Student: The target is a bacterial ATP-binding protein, or possibly one domain of it. Its site is mostly helical, mixing hydrophobic and charged side chains, and the binder is a nanobody.

Target: MKELTIDATIENIGKVTAFVDEQLEQLNCPLKAQMQIDIAIDELFGNIAHYAYNPETGPATVRVDVLQEPLSVVVTFIDNGIAYDPLAREDPNVALTAQEREIGGLGIYIVKKSMDEISYEYKDGQNILRIKKELLD

Starting nanobody: DVQLVESGGGLVQPGGSLRLSCAASESTIKNYVLAWYRQGPGEQRELVAVIKSDGTTGYADSVKGRFTISRDNAKNMVYLLMSNLRPEDTAVYYCNRFDYEPWGQGTQVTVSS

Computed backbone of the complex, before any changes:
Amino acid sequence: MKELTIDATIENIGKVTAFVDEQLEQLNCPLKAQMQIDIAIDELFGNIAHYAYNPETGPATVRVDVLQEPLSVVVTFIDNGIAYDPLAREDPNVALTAQEREIGGLGIYIVKKSMDEISYEYKDGQNILRIKKELLD
Amino acid sequence: DVQLVESGGGLVQPGGSLRLSCAASESTIKNYVLAWYRQGPGEQRELVAVIKSDGTTGYADSVKGRFTISRDNAKNMVYLLMSNLRPEDTAVYYCNRFDYEPWGQGTQVTVSS
Repeated sequence: MKELTIDATIENIGKVTAFVDEQLEQLNCPLKAQMQIDIAIDELFGNIAHYAYNPETGPATVRVDVLQEPLSVVVTFIDNGIAYDPLAREDPNVALTAQEREIGGLGIYIVKKSMDEISYEYKDGQNILRIKKELLD
Repeated sequence: DVQLVESGGGLVQPGGSLRLSCAASESTIKNYVLAWYRQGPGEQRELVAVIKSDGTTGYADSVKGRFTISRDNAKNMVYLLMSNLRPEDTAVYYCNRFDYEPWGQGTQVTVSS
């Protein structure tokens, strides 16, 4: 288990992605799974940056755990902001035009479809969101 | 839906090079994660290379160091430069948004002496 605590800002997404990718590289993570996890980080950490403390800023903790049998990665996002369950959103209309899809609205849907497990919990003043991805596709 | 059309395939000798092109029908690809896939005879389609909207790239181990993915957002183009080609690179190559359906017709690459 390794953790990174960092200010939840859009500018810091790259540092979070680099932190997680270092762990994935050590595990020989397949390209597809790595990219699915990176997209999930962009969406989930980006949501924290936009909403958890707005208009102020605050920290988020990103935790990486490795499970065996099957080899899997669990990424946990923890913040102390306003309670917000990103999984409670309805699935977006996938018939949207290409321009509408570019603006967003498909992020959490894509994460839900690509991860093997995803869960949200609000506990002790913290938003706790976990994703799990098996690395042996 | 954005339509992506692959071109540039052909017959090439082992050790040769080839550049594949992928043209988008609209000027909206700059925000997409784009990828090249391939499917060899009797094989499953596999991810070969990916390029994120910020230009970050990733490659399957089988092609790392030999293939280069790139994008030209102004021209709505994605490219795959393939170098030091081997017979096992023989496949139909597909361009698409990462983890998205449906698929185009692809472009055939054949590496044979």

How do they meet?

Tutor: All structures and outcomes here are model predictions, not measurements. Numbering runs sequentially along each chain, without an antibody scheme. The binder's Val33, Leu47, Val50 and Phe98 cover a patch around target Leu31, Met35 and Ile39. Binder Lys52 and Asp99 form salt bridges with target Asp42 and Lys32, respectively.

Student: Suppose someone swaps in phenylalanine in place of both Thr28 and Asn31, and leucine in place of Asp99. Thr28 has no steady contact, Asn31 grazes target Glu102, and Asp99 pairs with target Lys32 and hydrogen-bonds to Gln36. Is that a predicted upgrade?

Tutor: No, a large downgrade, with no reliable pose. Leucine cannot make aspartate's polar bonds, which may matter, but three swaps share the blame.

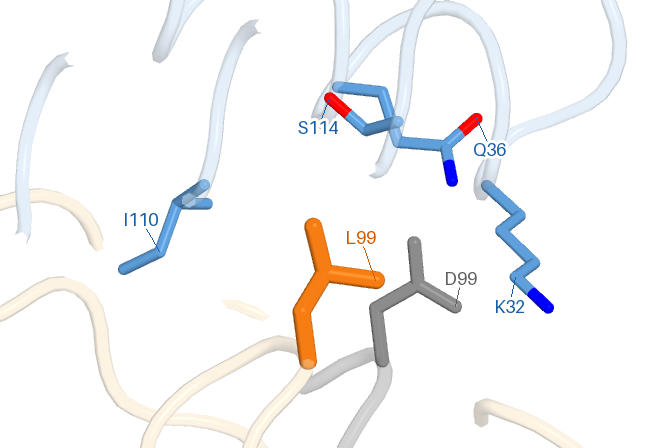
Leucine in place of Asp99 near target Lys32 and Gln36, with old side chains gray, new ones orange and target residues blue. Only one of the repeated predictions is pictured each time, with dashes for its possible hydrogen bonds; a bond that most other predictions lack is treated as absent in the text.

Student: Take serine in place of Tyr59, which brushes target Leu31, and tryptophan in place of Phe98, which rests on target Lys32, Met35, Gln36 and Ile39. Is this version predicted to bind better than the running best?

Tutor: No, it's a far poorer binder, and its placement is uncertain. Tryptophan may be too bulky there, though the serine could also be responsible.

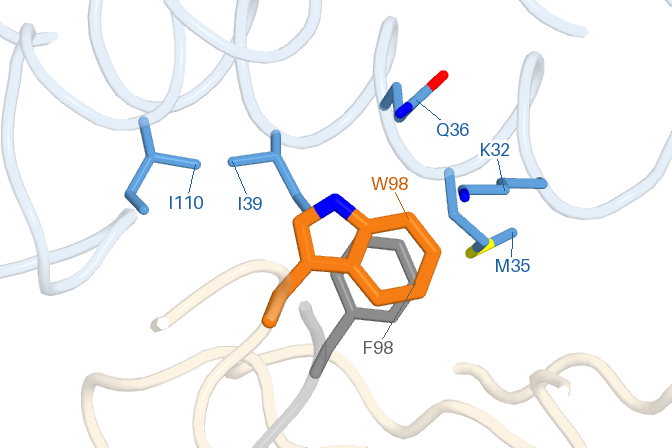
Tryptophan in place of Phe98, near target Lys32, Met35 and Ile39.

Student: Phenylalanine in place of Ile29, which makes no steady contact, and leucine in place of Asp99, the partner of target Lys32 and Gln36: keep or toss?

Tutor: Toss; predicted binding worsens sharply, without a trustworthy pose. The lost charge is again suspect, though a ring at 29 might disturb the binder's CDR1 loop.

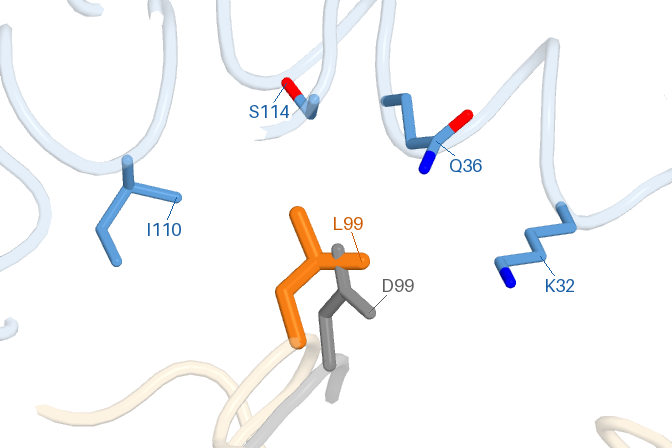
Leucine in place of Asp99, near target Lys32 and Gln36.

Student: Suppose we put tyrosine in place of Glu26, tryptophan in place of Thr28 and valine in place of Asn31. Only Asn31 reaches the target, faintly, at Glu102. An upgrade?

Tutor: No, a large predicted downgrade, with no dependable pose. The old contacts don't explain it; perhaps CDR1 changes shape.

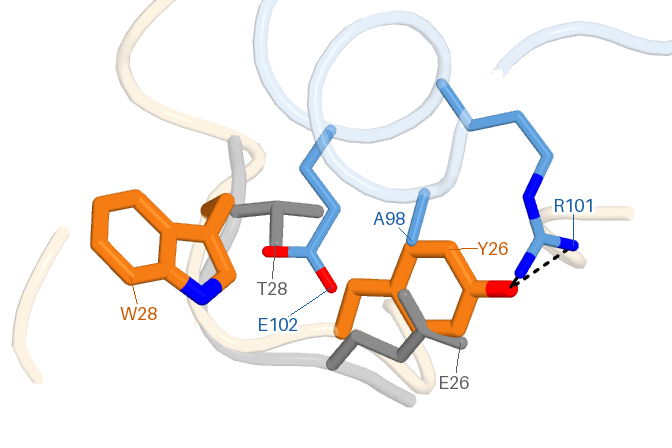
Tryptophan in place of Thr28 and tyrosine in place of Glu26, near target Arg101 and Glu102.

Student: Consider tyrosine in place of Asn31, valine in place of Tyr59 and leucine in place of Asp99. The first two skim target Glu102 and Leu31, while Asp99 holds Lys32 and Gln36. Is this a better binder?

Tutor: No, it's predicted to be much poorer, and cannot be placed reliably. Every design with Leu99 has fared badly, although always alongside other swaps.

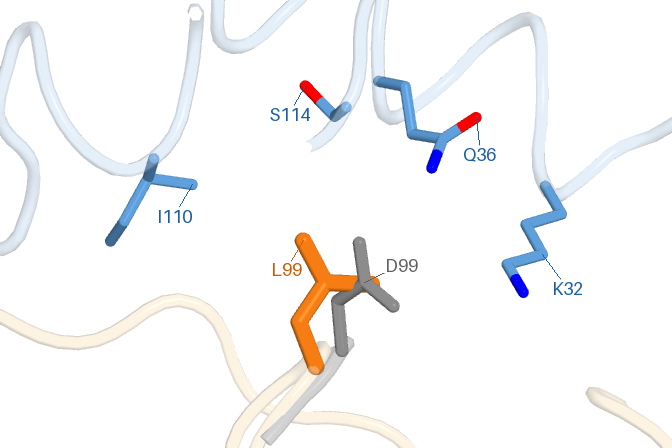
Leucine in place of Asp99, beside target Lys32 and Gln36.

Student: Aspartate in place of Glu26, glutamine in place of Asn31 and tyrosine in place of Phe98. Glu26 lacks steady contacts, Asn31 grazes target Glu102, and Phe98 covers the Met35 and Ile39 patch. Keep or toss?

Tutor: Toss; computed binding falls steeply and the pose is unresolved. Burying tyrosine's hydroxyl could be costly, but that swap isn't isolated.

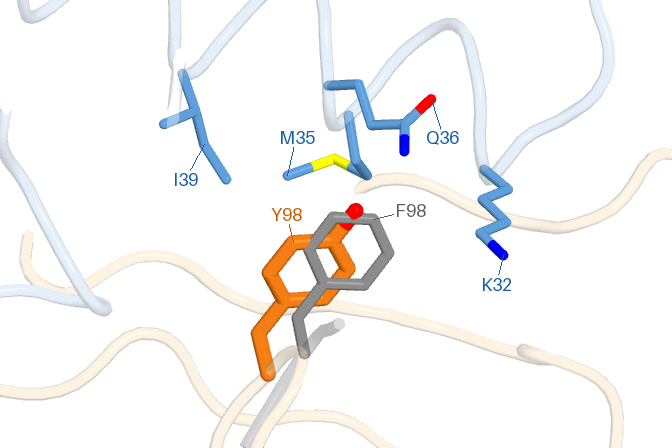
Tyrosine in place of Phe98, near target Met35 and Ile39.

Student: Suppose aspartate goes in place of Thr28, which has no steady partner, and tyrosine in place of Asp99, which bonds to target Lys32 and Gln36. Would that be an upgrade?

Tutor: No, a large predicted downgrade, with no convincing pose. An acid added at 28 apparently cannot compensate for one removed beside target Lys32. The starting design remains the running best.

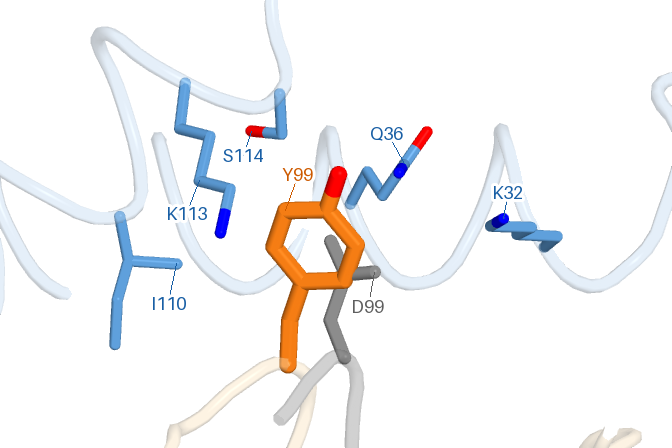
Tyrosine in place of Asp99, near target Lys32 and Gln36.

Student: Is the version with tyrosine in place of Val33, which lies against target Ile39, better than the running best?

Tutor: Yes, it's the better binder by prediction, and becomes the running best. Tyr33 spreads over target Met35, Asp38 and Ile39 and hydrogen-bonds to Asp42. Binder Lys52 switches from Asp42 to target Asp21 and Asp38. This lone swap earns the credit, probably because the ring covers more hydrophobic surface while its hydroxyl reaches the acidic rim.

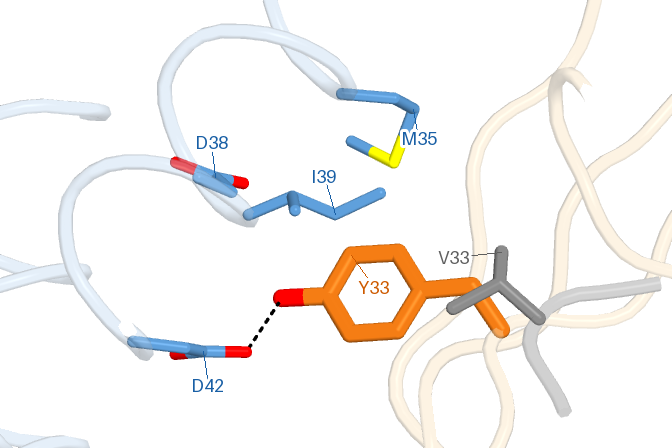
Tyrosine in place of Val33, with target Met35, Asp38, Ile39 and Asp42.

Student: Arginine in place of Lys30, phenylalanine in place of Tyr59 and methionine in place of Phe98. Lys30 has no steady contact, Tyr59 brushes target Leu31, and Phe98 touches Lys32, Met35, Gln36 and Ile39. Keep or toss?

Tutor: Either; predicted binding is about the same, so the running best stands. Arg30 and Phe59 add no contacts, and Met98 retains only target Met35 and Ile39. Binder Tyr100 gains target Ile110, while Asp99 loses its bond to Gln36. Gains and losses may cancel.

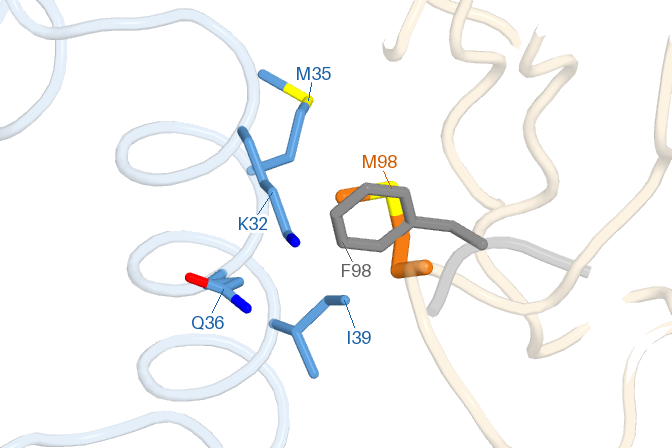
Methionine in place of Phe98, near target Met35 and Ile39.

Student: Suppose we use phenylalanine in place of Gly58, which just reaches target Leu31, and threonine in place of Asp99, here hydrogen-bonded to target Gln36. An upgrade?

Tutor: No, a large predicted downgrade, leaving no credible pose. Either the added bulk or the missing charge could be responsible.

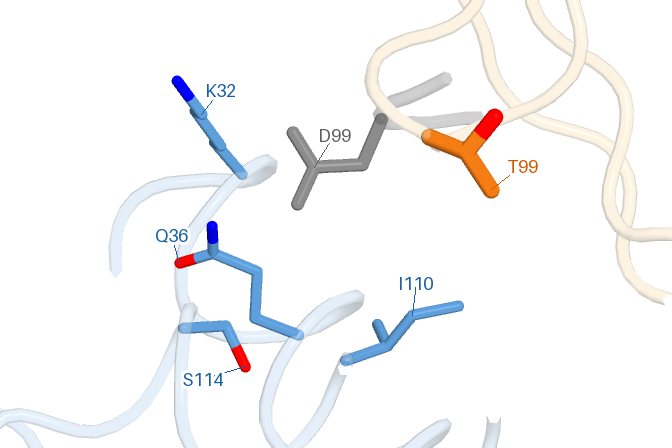
Threonine in place of Asp99, laid onto the earlier pose near target Lys32 and Gln36.

Student: Lys52 bridges to target Asp21 and Asp38 and leans on Met35. Does asparagine in place of Lys52 make a better binder?

Tutor: No, a far poorer one by prediction, with no settled pose. This swap stands alone, and asparagine probably lacks the reach and positive charge those target acids favor.

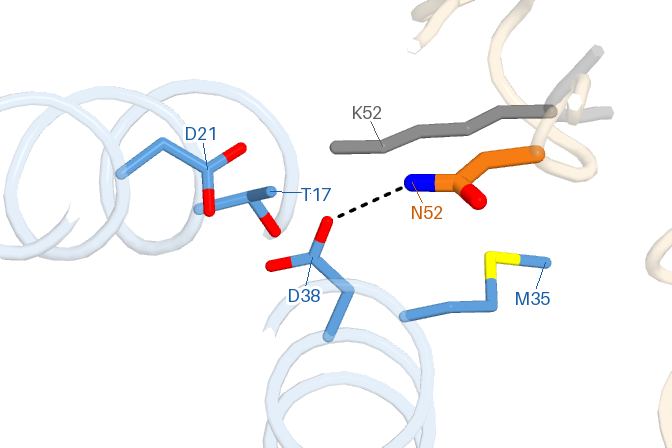
Asparagine in place of Lys52, near target Asp21, Met35 and Asp38.

Student: Phenylalanine in place of Gly58, at the edge of target Leu31, with methionine in place of Phe98, which sits on target Lys32, Met35, Gln36 and Ile39: keep or toss?

Tutor: Keep; predicted binding improves, and both swaps join Tyr33 in the running best. The pose shifts. Phe58 lies across target Asp21, Leu31 and Met35, and Met98 touches Met35 and Ile39. Binder Lys52 gives up Asp21 and some packing, but keeps its bridge to Asp38 and hydrogen-bonds to target Thr17. The new ring plausibly covers surface that glycine left bare, though neither swap is tested alone.

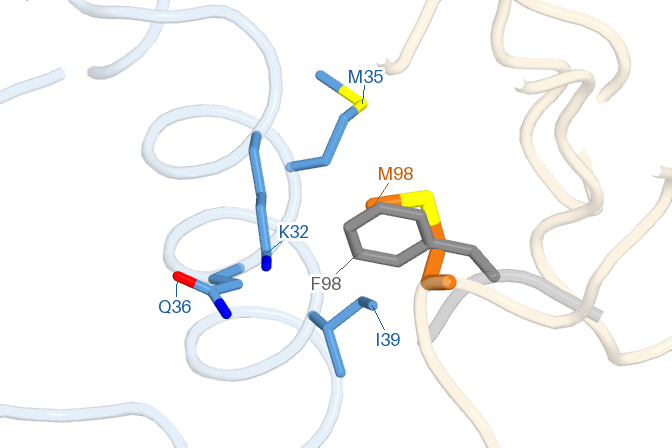
Methionine in place of Phe98, beside target Met35 and Ile39.

Student: Asp99 now rests against target Lys32 and forms a salt bridge with it. Suppose the only swap is threonine in place of Asp99. An upgrade?

Tutor: No, a large predicted downgrade, without a reliable pose. This isolates position 99, and suggests that leaving target Lys32 without an acidic partner is costly.

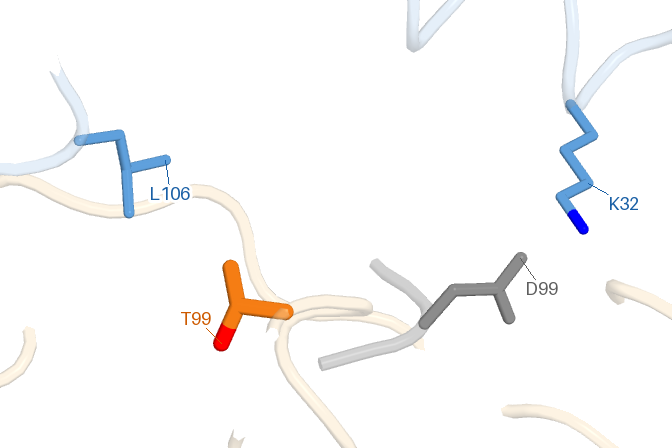
Threonine in place of Asp99, laid onto the earlier pose near target Lys32 and Leu106.

Student: Take phenylalanine in place of Tyr33, which covers target Met35, Asp38 and Ile39 and bonds to Asp42, plus glutamate in place of Asp99, the partner of target Lys32. Better than the running best?

Tutor: No, it's predicted to be a poorer binder. Phe33 still touches target Asp38, Ile39 and Asp42, but loses Met35 and the hydrogen bond. Glu99 leaves Lys32, bonding to target Gln36 and touching Ile110, and binder Phe58 loses target Asp21. Either missing polar bond could explain the drop; keeping a charge doesn't guarantee keeping its partner.

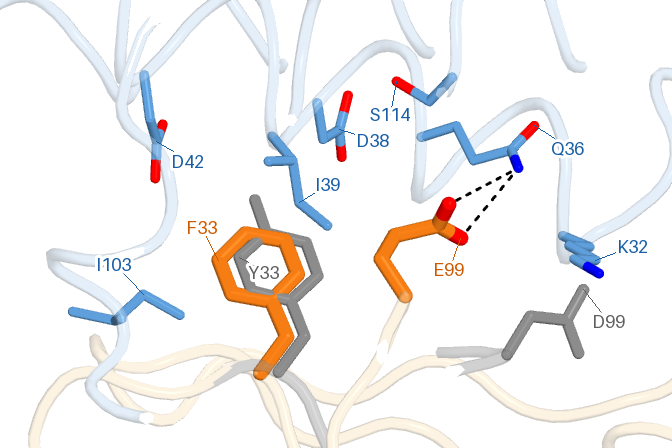
Phenylalanine in place of Tyr33 and glutamate in place of Asp99, near target Lys32, Gln36 and Asp42.

Student: Phenylalanine in place of Tyr59, threonine in place of Asp99 and aspartate in place of Tyr100. Tyr59 grazes target Leu31, Asp99 pairs with Lys32, and Tyr100 lies on Leu106 and Ile110. Keep or toss?

Tutor: Keep; predicted binding improves, and all three enter the running best. The pose shifts, Asp100 takes over the bridge to target Lys32, and Thr99 settles against Ile110. Phe59 still only grazes Leu31, while Phe58 loses target Asp21 and Met98 loses Met35. Since Thr99 alone fares badly, the likeliest reading is that Asp100 rescues it by supplying the acid from next door.

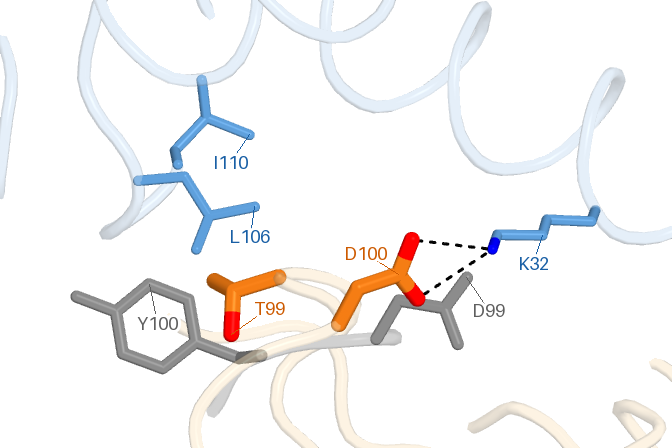
Aspartate in place of Tyr100 and threonine in place of Asp99, near target Lys32, Leu106 and Ile110.

Student: Suppose we put serine in place of Thr28, arginine in place of Lys30 and leucine in place of Tyr32. None steadily touches the target. An upgrade?

Tutor: No, more of a wash in the predictions, so these aren't carried forward. Binder Tyr33 gains a hydrogen bond to the backbone of target Asp38, but the new residues stay off the interface, which may be why little changes.

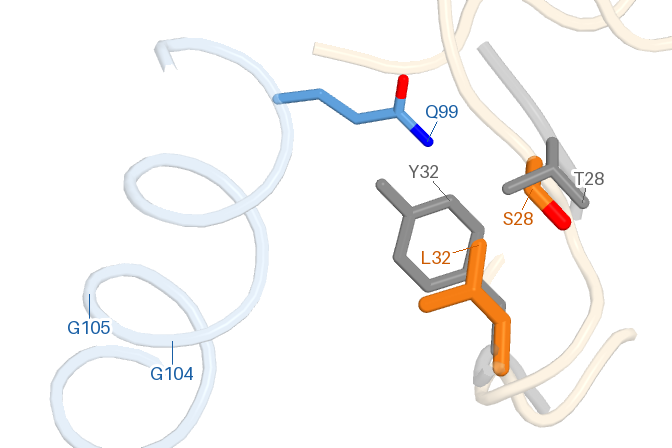
Leucine in place of Tyr32 and serine in place of Thr28, near target Gln99, Gly104 and Gly105.

Student: Which design is best overall?

Tutor: The one carrying Tyr33, Phe58, Phe59, Met98, Thr99 and Asp100. It is predicted to bind far better than the start, with a confidently modelled interface.

Final nanobody: DVQLVESGGGLVQPGGSLRLSCAASESTIKNYYLAWYRQGPGEQRELVAVIKSDGTTFFADSVKGRFTISRDNAKNMVYLLMSNLRPEDTAVYYCNRMTDEPWGQGTQVTVSS

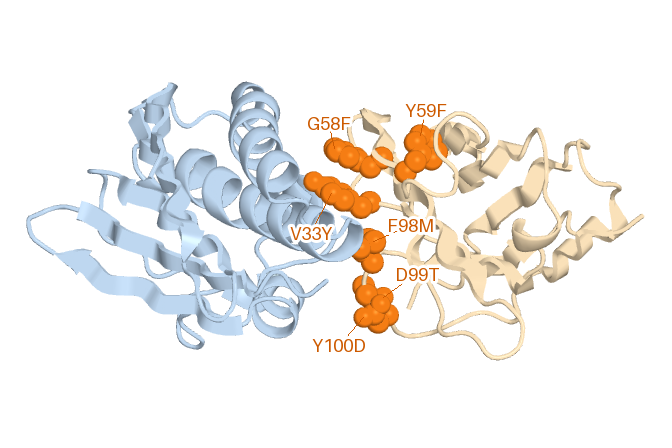
The final complex, with the target pale blue, the binder pale orange and side chains that differ from the start as orange spheres.

Student: What does this target want from a binder?

Tutor: The predictions favor hydrophobic cover for target Leu31, Met35 and Ile39, supplied by binder Leu47, Val50, Phe58 and Met98. At 33 they favor tyrosine, whose ring joins that cover and whose hydroxyl meets target Asp42. Charged partners flank the patch: binder Lys52 for target Asp38 and Thr17, and an aspartate at 99 or 100 for target Lys32. With the acid at 100, threonine at 99 can rest on target Ile110.

They disfavor a short, neutral residue at 52, and removing the acid beside target Lys32 without replacing it. Tryptophan or tyrosine at 98 and bulky residues at 26 to 31 also look risky, though those appear only in combined swaps.